# Point mutations in a minibinder against a Bacillales haloacid dehalogenase

The binder covers a largely helical surface of a haloacid dehalogenase from Bacillales. On one side, a target helix presents a histidine and a row of hydrophobic side chains. The rest of the site is formed by further helices and their adjoining loops, which mix prolines and aromatic rings with small and polar residues.

Target sequence: MSVKAFVFDAYGTLFDVHSVQIRLEEMFPNKSEAISQEWRSRQVHYFFIRQLIDGYKPFDQITKWALQDALIVNQVEYSEEDIQEMLEVYKQLQPFPEVKQVLEELKDKQLVIFSNGTMDMLEPLLNYNELDQTLGLLSADQIHIYKPSPHAYQFAIDQLGLQKDEVLFMSSNPWDITGASSFGLHTAWIRRGQAKWPTIDEEPDQIYSDLKGILDWK

The starting design is a 70-residue minibinder that meets this surface with two helices and a C-terminal loop.

Starting sequence: SVEEENEAARQRFIKAMEYLWRLQMEEIALSSAGQSSEELDRQIREAEAETLRLYLEVMRRGAGDEFFNN

Predicted structure:
Amino acid sequence: MSVKAFVFDAYGTLFDVHSVQIRLEEMFPNKSEAISQEWRSRQVHYFFIRQLIDGYKPFDQITKWALQDALIVNQVEYSEEDIQEMLEVYKQLQPFPEVKQVLEELKDKQLVIFSNGTMDMLEPLLNYNELDQTLGLLSADQIHIYKPSPHAYQFAIDQLGLQKDEVLFMSSNPWDITGASSFGLHTAWIRRGQAKWPTIDEEPDQIYSDLKGILDWK
Amino acid sequence: SVEEENEAARQRFIKAMEYLWRLQMEEIALSSAGQSSEELDRQIREAEAETLRLYLEVMRRGAGDEFFNN
């Protein structure tokens, strides 16, 4: 099956968060894994709650709050400068090894990120990786509605000017794939780890261990 | 068992979230036709509240990892 556009989640899908843990280990020895896991868990927890209470806050602010709480829970001393440094690392994540080659092989297709991250987070990240001419950007912050709300995915296809069946949506996050599948997009779950698919009702069209498999949709 | 109760909590949350999404898709369809419904708006607010309640129950049990972690 061929699609006109490939729409990618950013964090954990295109970009590897390992750089975060490396820097955290330098700053907070022996606590990096715990802080990193807590930080990511709280990012998701906070945006999910904010959406359900109709109290939108942008992802850059949520990311800062989540980091502060992750550090507090792990009982480390930190400064505002430490916070700002880690937020800068988040703009300098490296792509997974196959990403740039896969994007090059798809260069005749429309390639777009659709992320819960703000433009201020995403634009520097793409510039840092020299992907700003390769990938378009769409952000849920443009409408103040987070994925996995159907409104978010509707916004993305409206901006692309495409029908639901003309798009393949890729994410490493089961909640994102479940939302996109329920909305009616073709989906590929990019299983970066060892997790098993958690739901029976909204299964992805495909499960790949990395992005190479999406070339089947060319 | 505890794991059976955790799985039941996850499934109740997932079903509530899927129900909320179906209502929101109906709202999108009405909006695209220039229409709205006070009854649908009420149903959405109720579904949001129920989804939040069930989400917090899943989190209280420490049972959210499979859906939210990658």

All structures described here are computer models, and each effect on binding is predicted from them, not measured. Every mutant is made from the best design so far, called the incumbent, and is compared with it.

## 1. Y55F

Y55, on binder helix 2, hydrogen-bonds to target H45 and rests against H45, F48 and I49. The likely effect of Y55F is that binding gets much weaker. The mutant cannot be placed reliably on the target, so its contacts are unknown. Because phenylalanine lacks only the hydroxyl, the result suggests that the polar link to target H45 matters.

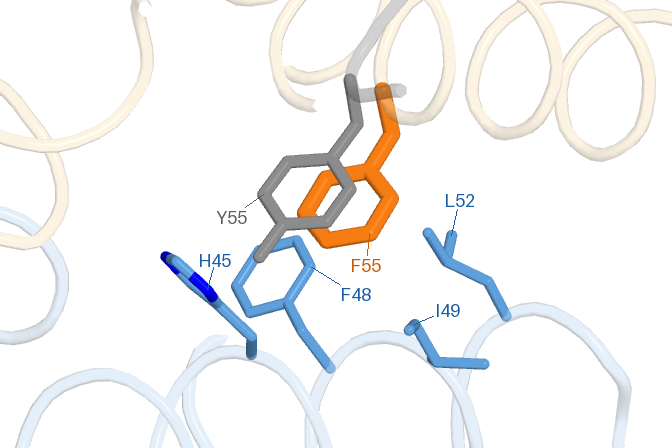
Y55F beside target H45, F48, I49 and L52, with the old side chain in gray, the new one in orange and target residues in blue. These views use one predicted model apiece and draw its polar contacts as dashes; the discussion ignores those that don't recur across predictions.

## 2. Y55W

Y55W puts a larger ring system in place of the same tyrosine, next to target H45, F48 and I49. Modelling indicates severely impaired binding, and again the binding geometry is uncertain. The indole probably cannot reproduce the hydrogen bond made by the tyrosine, and its extra surface appears to be no substitute.

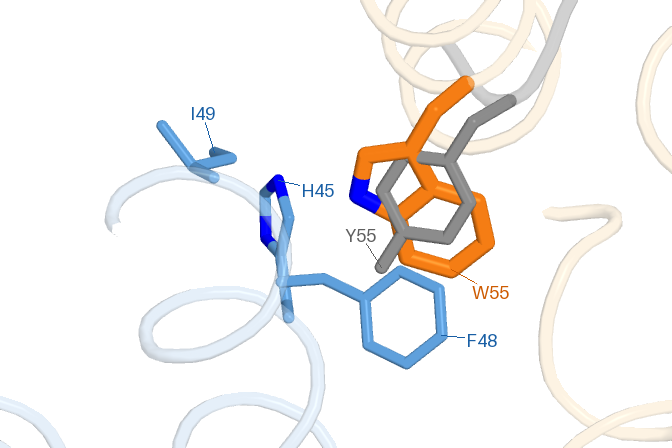
Y55W with target H45, F48 and I49.

## 3. W21L

W21, on binder helix 1, lies across target P148, P150, T178, G179 and S182. The W21L mutant is predicted to bind far less strongly than the incumbent. Leucine only grazes this patch. Binder Q24 also loses contact with target H151, and binder F67 loses its backbone hydrogen bond to target W175. A surface of prolines and small residues plausibly needs a broad, flat ring to cover it.

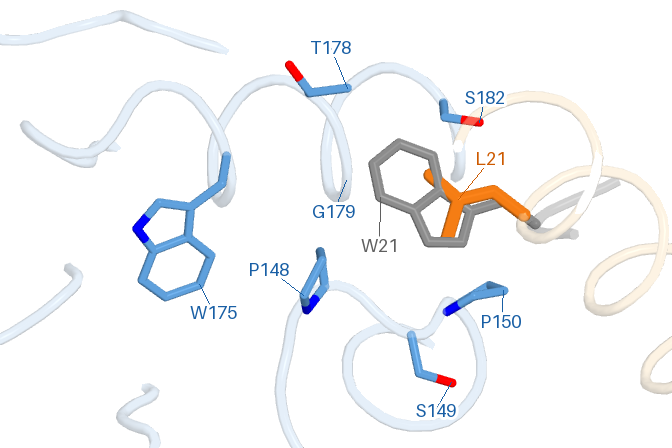
W21L with target residues including P148, P150, T178, G179 and S182.

## 4. W21V

W21V exchanges the tryptophan spanning that patch for a short, branched side chain. Binding is expected to become much weaker. Valine reaches only target P150, which supports the inference that hydrophobicity is insufficient here without the size of the indole.

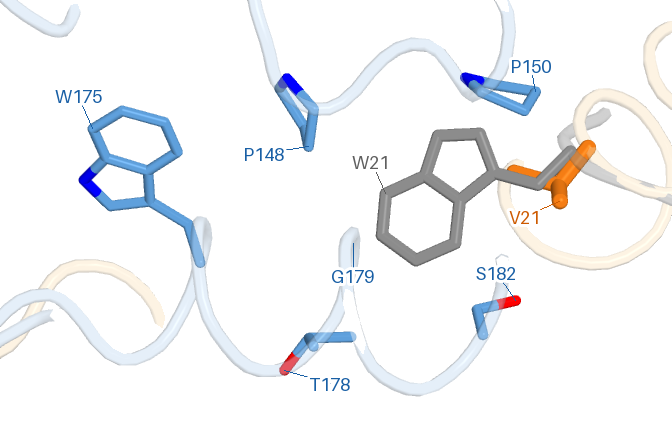
W21V with target P148, P150, W175, T178, G179 and S182.

## 5. F68I

F68, in the binder's C-terminal loop, nestles among target V44, F48 and W175. For F68I, the model reports impaired binding. Isoleucine keeps V44 and F48 but loses W175, and binder Y55 parts from target I49. New contacts from binder F67 to target F48 and from binder N70 to target P174 apparently do not compensate. The phenyl ring may be better shaped to bridge the target helix and W175.

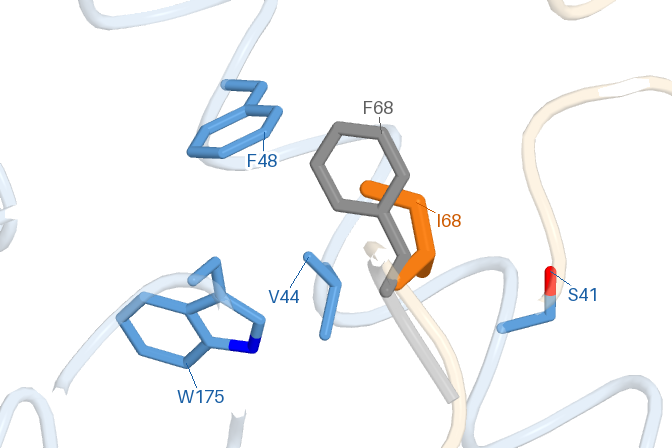
F68I with target S41, V44, F48 and W175.

## 6. M25Y

M25, on binder helix 1, touches target P150 and F183. In the prediction, the M25Y mutant binds far less strongly than the incumbent. Tyrosine stays against F183 and hydrogen-bonds to its backbone, but leaves P150, while binder F68 loses target W175. A flexible methionine probably fits this space better than a rigid ring, even one that adds a hydrogen bond.

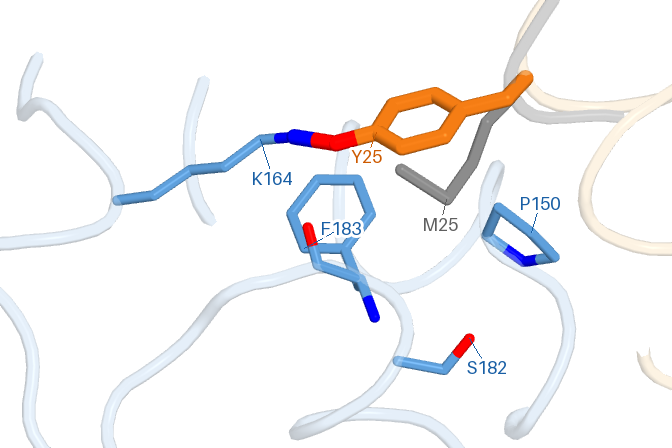
M25Y with target P150, K164, S182 and F183.

## 7. N70S

N70, the binder's last residue, hydrogen-bonds to the side chain and backbone of target S172. N70S is predicted to make binding neither stronger nor weaker, and the incumbent stays. Serine merely brushes target S172, N173 and P174. The lost hydrogen bonds may be worth little at a mobile chain end, where water can replace them.

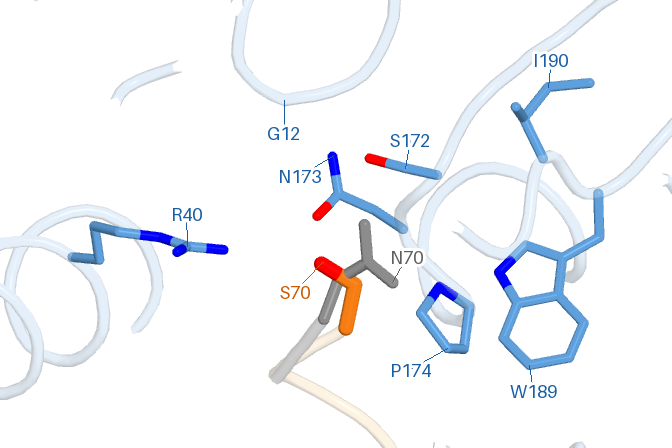
N70S with target residues including S172, N173 and P174.

## 8. E66K

E66, in the binder's C-terminal loop, makes only glancing contact with target P174 and P198. The computed result for the charge reversal E66K is greatly impaired binding. No dependable bound arrangement emerges, and the sparse original contacts do not explain so large an effect. One possibility is that the charge influences how the loop sits.

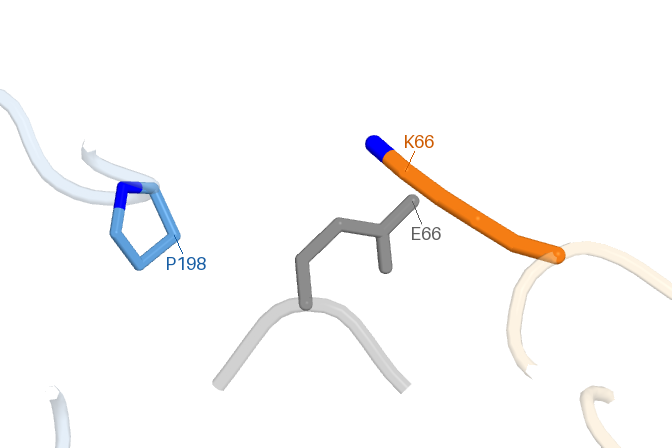
E66K near target P198, with the mutant overlaid on the pose of the earlier design.

## 9. L52A

Binder L52, on helix 2, leans on a target leucine that is also numbered L52. The L52A mutant is expected to bind much less strongly than the incumbent. Alanine still touches that leucine, but the surroundings shift: binder Y55, L56 and M59 gain contacts with target L52, I49 and H45, respectively, and binder F68 loses target W175. The smaller side chain may let helix 2 settle differently, at a cost to packing in the loop.

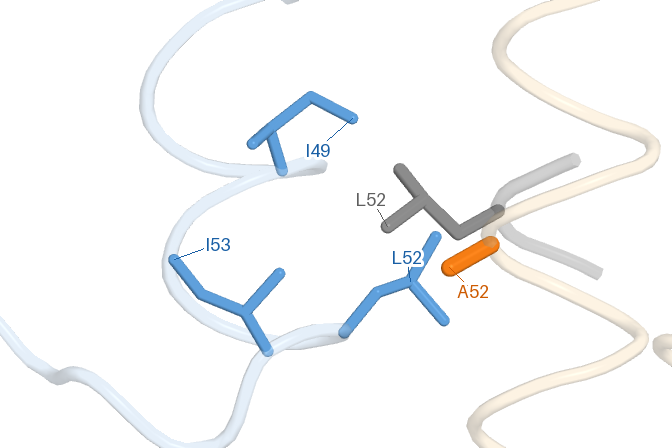
Binder mutation L52A with target I49, L52 and I53.

## 10. E48K

E48, on binder helix 2, only skims target L52. The predicted effect of E48K is that binding gets stronger, and this mutant becomes the incumbent. Lysine lies along target L52 and D54 and forms a salt bridge with D54. The gain probably comes from placing a positive charge, instead of a negative one, near that aspartate.

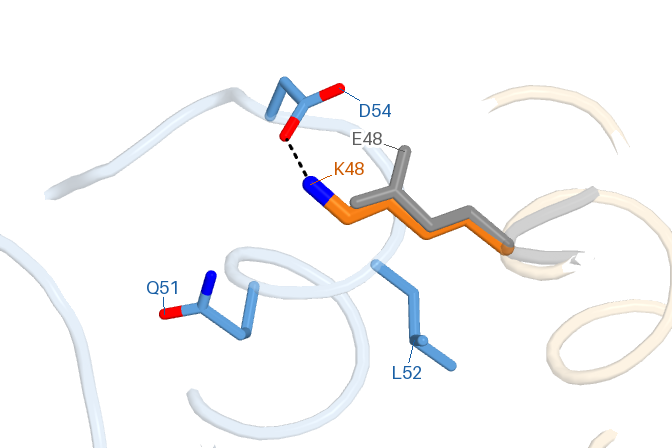
E48K with target Q51, L52 and D54.

## 11. Y55D

With K48 now in place, Y55D substitutes a small acid for the binder tyrosine that hydrogen-bonds to target H45 and contacts F48 and I49. The model gives essentially unaltered binding, and the mutation is not kept.

Aspartate retains a hydrogen bond to target H45 and contact with F48. Binder L52 picks up target I49 and I53, and binder L56 also reaches I49, while packing is lost between binder K48 and target D54 and between binder F68 and target W175. Together with Y55F and Y55W, this suggests that bonding to H45 matters more than aromatic bulk, although those mutants lacked K48.

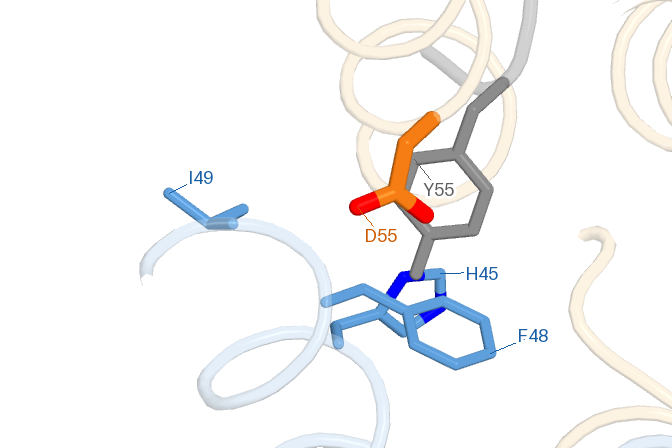
Y55D with target H45, F48 and I49.

## 12. N70S

N70S is now made in the K48 incumbent, where the terminal asparagine has no persistent target contact. This mutant is predicted to bind about as strongly as the incumbent and is not carried forward. Serine again sits at the fringe of target S172, N173 and P174, consistent with a terminal side chain that contributes little.

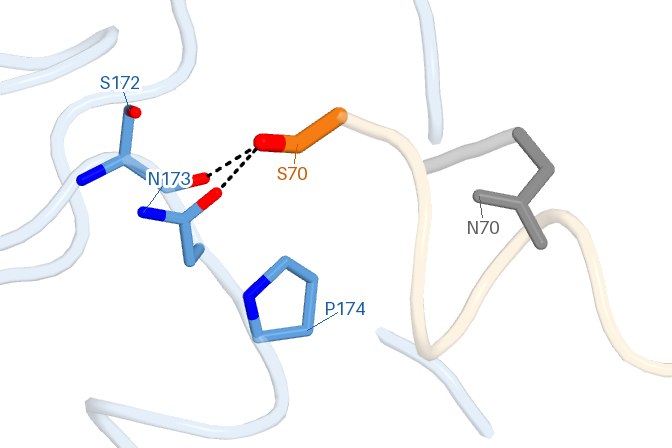
N70S near target S172, N173 and P174, with the previous binder overlaid on the new pose.

## 13. F13L

F13, on binder helix 1, rests against target F48. F13L is expected to leave binding about the same, so phenylalanine stays. Leucine makes no lasting contact with the target, which implies that this ring pairing is dispensable, perhaps because binder Y55 and F68 also cover target F48.

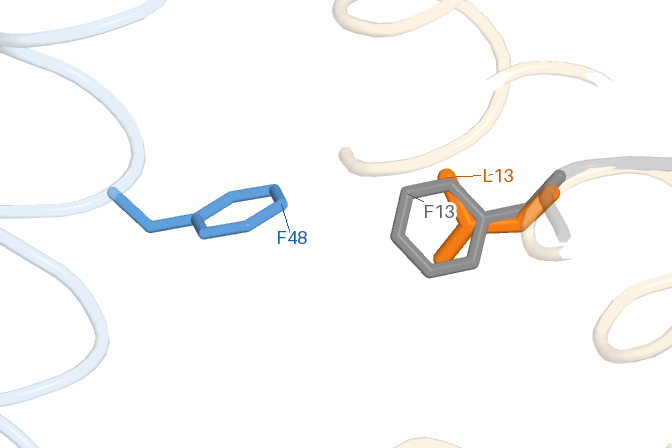
F13L with target F48.

## 14. Q24R

Q24, on binder helix 1, sits against target P150 and H151. Model output for Q24R shows strongly impaired binding. Arginine keeps both partners, and contacts appear between binder E27 and target H151 and between binder Y55 and target L52. The contacts therefore do not account for the loss. The added length or positive charge may be poorly accommodated beside the histidine.

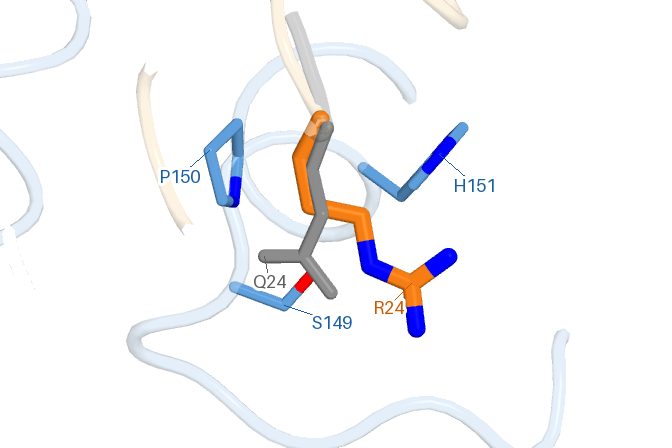
Q24R with target S149, P150 and H151.

## 15. I14V

I14, on binder helix 1, contacts I200 in a target loop. In the model, the I14V mutant seems to bind about as strongly as the incumbent, which is retained. Valine still reaches I200, so the extra carbon of isoleucine probably adds little.

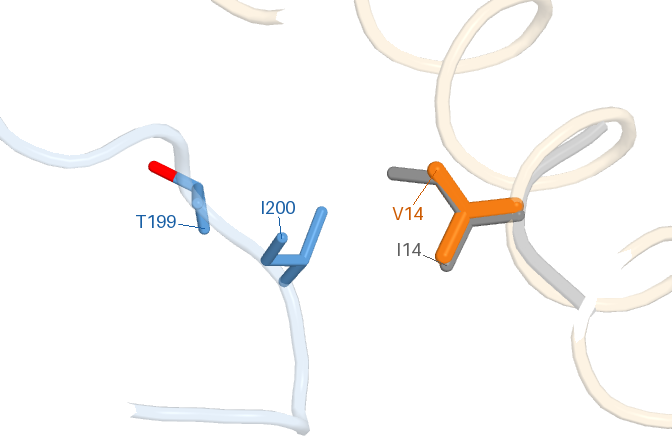
I14V with target T199 and I200.

## 16. R10F

R10, early in binder helix 1, has no consistent partner on the target. R10F is predicted to make binding stronger, and the mutant becomes the incumbent. Phenylalanine settles against target I200, plausibly burying hydrophobic surface that arginine leaves open.

Wider adjustments may also contribute. Binder M25 gains target S182, binder L52 gains target I53, and binder Y55 adds a hydrogen bond to the backbone of target H45. Meanwhile, binder F13 and M17 release target F48, and binder F68 releases target V44.

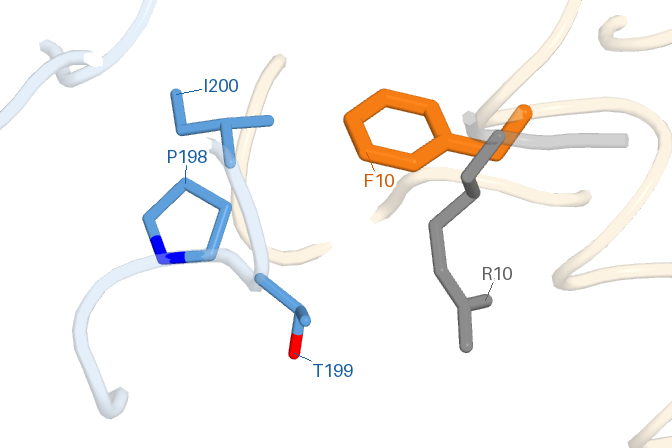
R10F with target P198, T199 and I200.

## 17. Q11D

Q11, next to the new phenylalanine on binder helix 1, hydrogen-bonds to the backbone of target T199. Computed binding for Q11D is essentially unaltered, and the mutation is not adopted. Aspartate holds no stable target contact, suggesting that this hydrogen bond offers little net benefit.

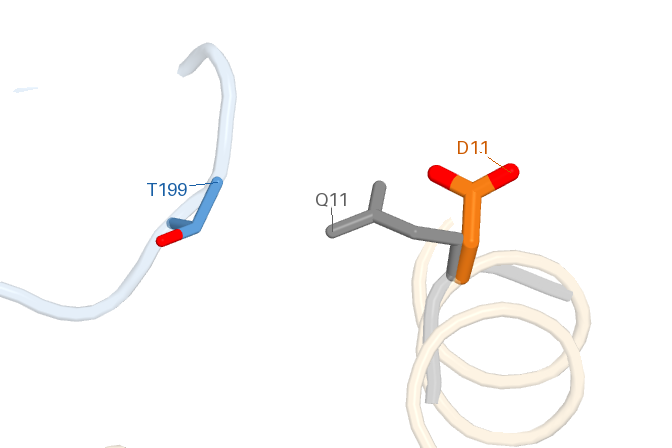
Q11D with target T199.

## The final design

The best design of the series carries E48K and R10F. It is predicted to bind far more strongly than the starting design, and its interface is modelled with confidence.

Final sequence: SVEEENEAAFQRFIKAMEYLWRLQMEEIALSSAGQSSEELDRQIREAKAETLRLYLEVMRRGAGDEFFNN

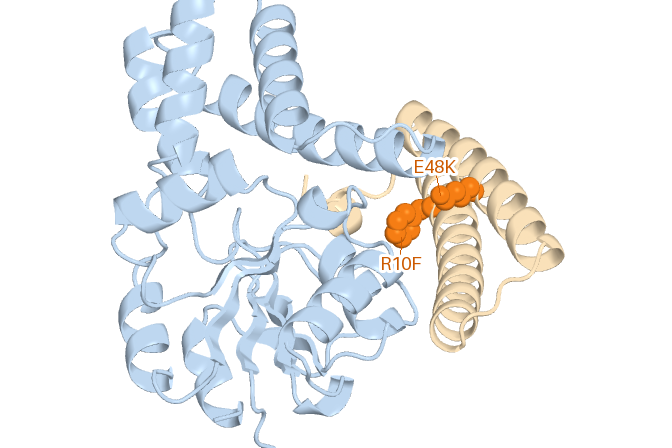
The final complex, with the target in pale blue, the binder in pale orange and the side chains introduced by R10F and E48K as orange spheres.

## What the predictions favor at this site

On binder helix 1, the predictions favor tryptophan at position 21 to cover the target patch around P148, P150 and G179. Beside it, they prefer glutamine to arginine at 24 and methionine to tyrosine at 25. A hydrophobic ring at 10 adds coverage of target I200.

On helix 2, they favor a positive charge at 48 opposite target D54, leucine at 52 against the target's hydrophobic helix, and a side chain at 55 that hydrogen-bonds to target H45. Tyrosine serves there, as does aspartate in the presence of K48. In the binder's loop, glutamate is preferred to lysine at 66 and phenylalanine to isoleucine at 68. Binder F67 pairs its backbone with target W175, though no mutant tests its importance.

Binder positions 11, 13, 14 and 70 tolerate the substitutions tried, even where a modelled contact disappears. The changes to avoid, according to the predictions, are smaller side chains at 21 or 52, phenylalanine or tryptophan at 55, a positive charge at 24 or 66, a bulky ring at 25 and loss of the ring at 68.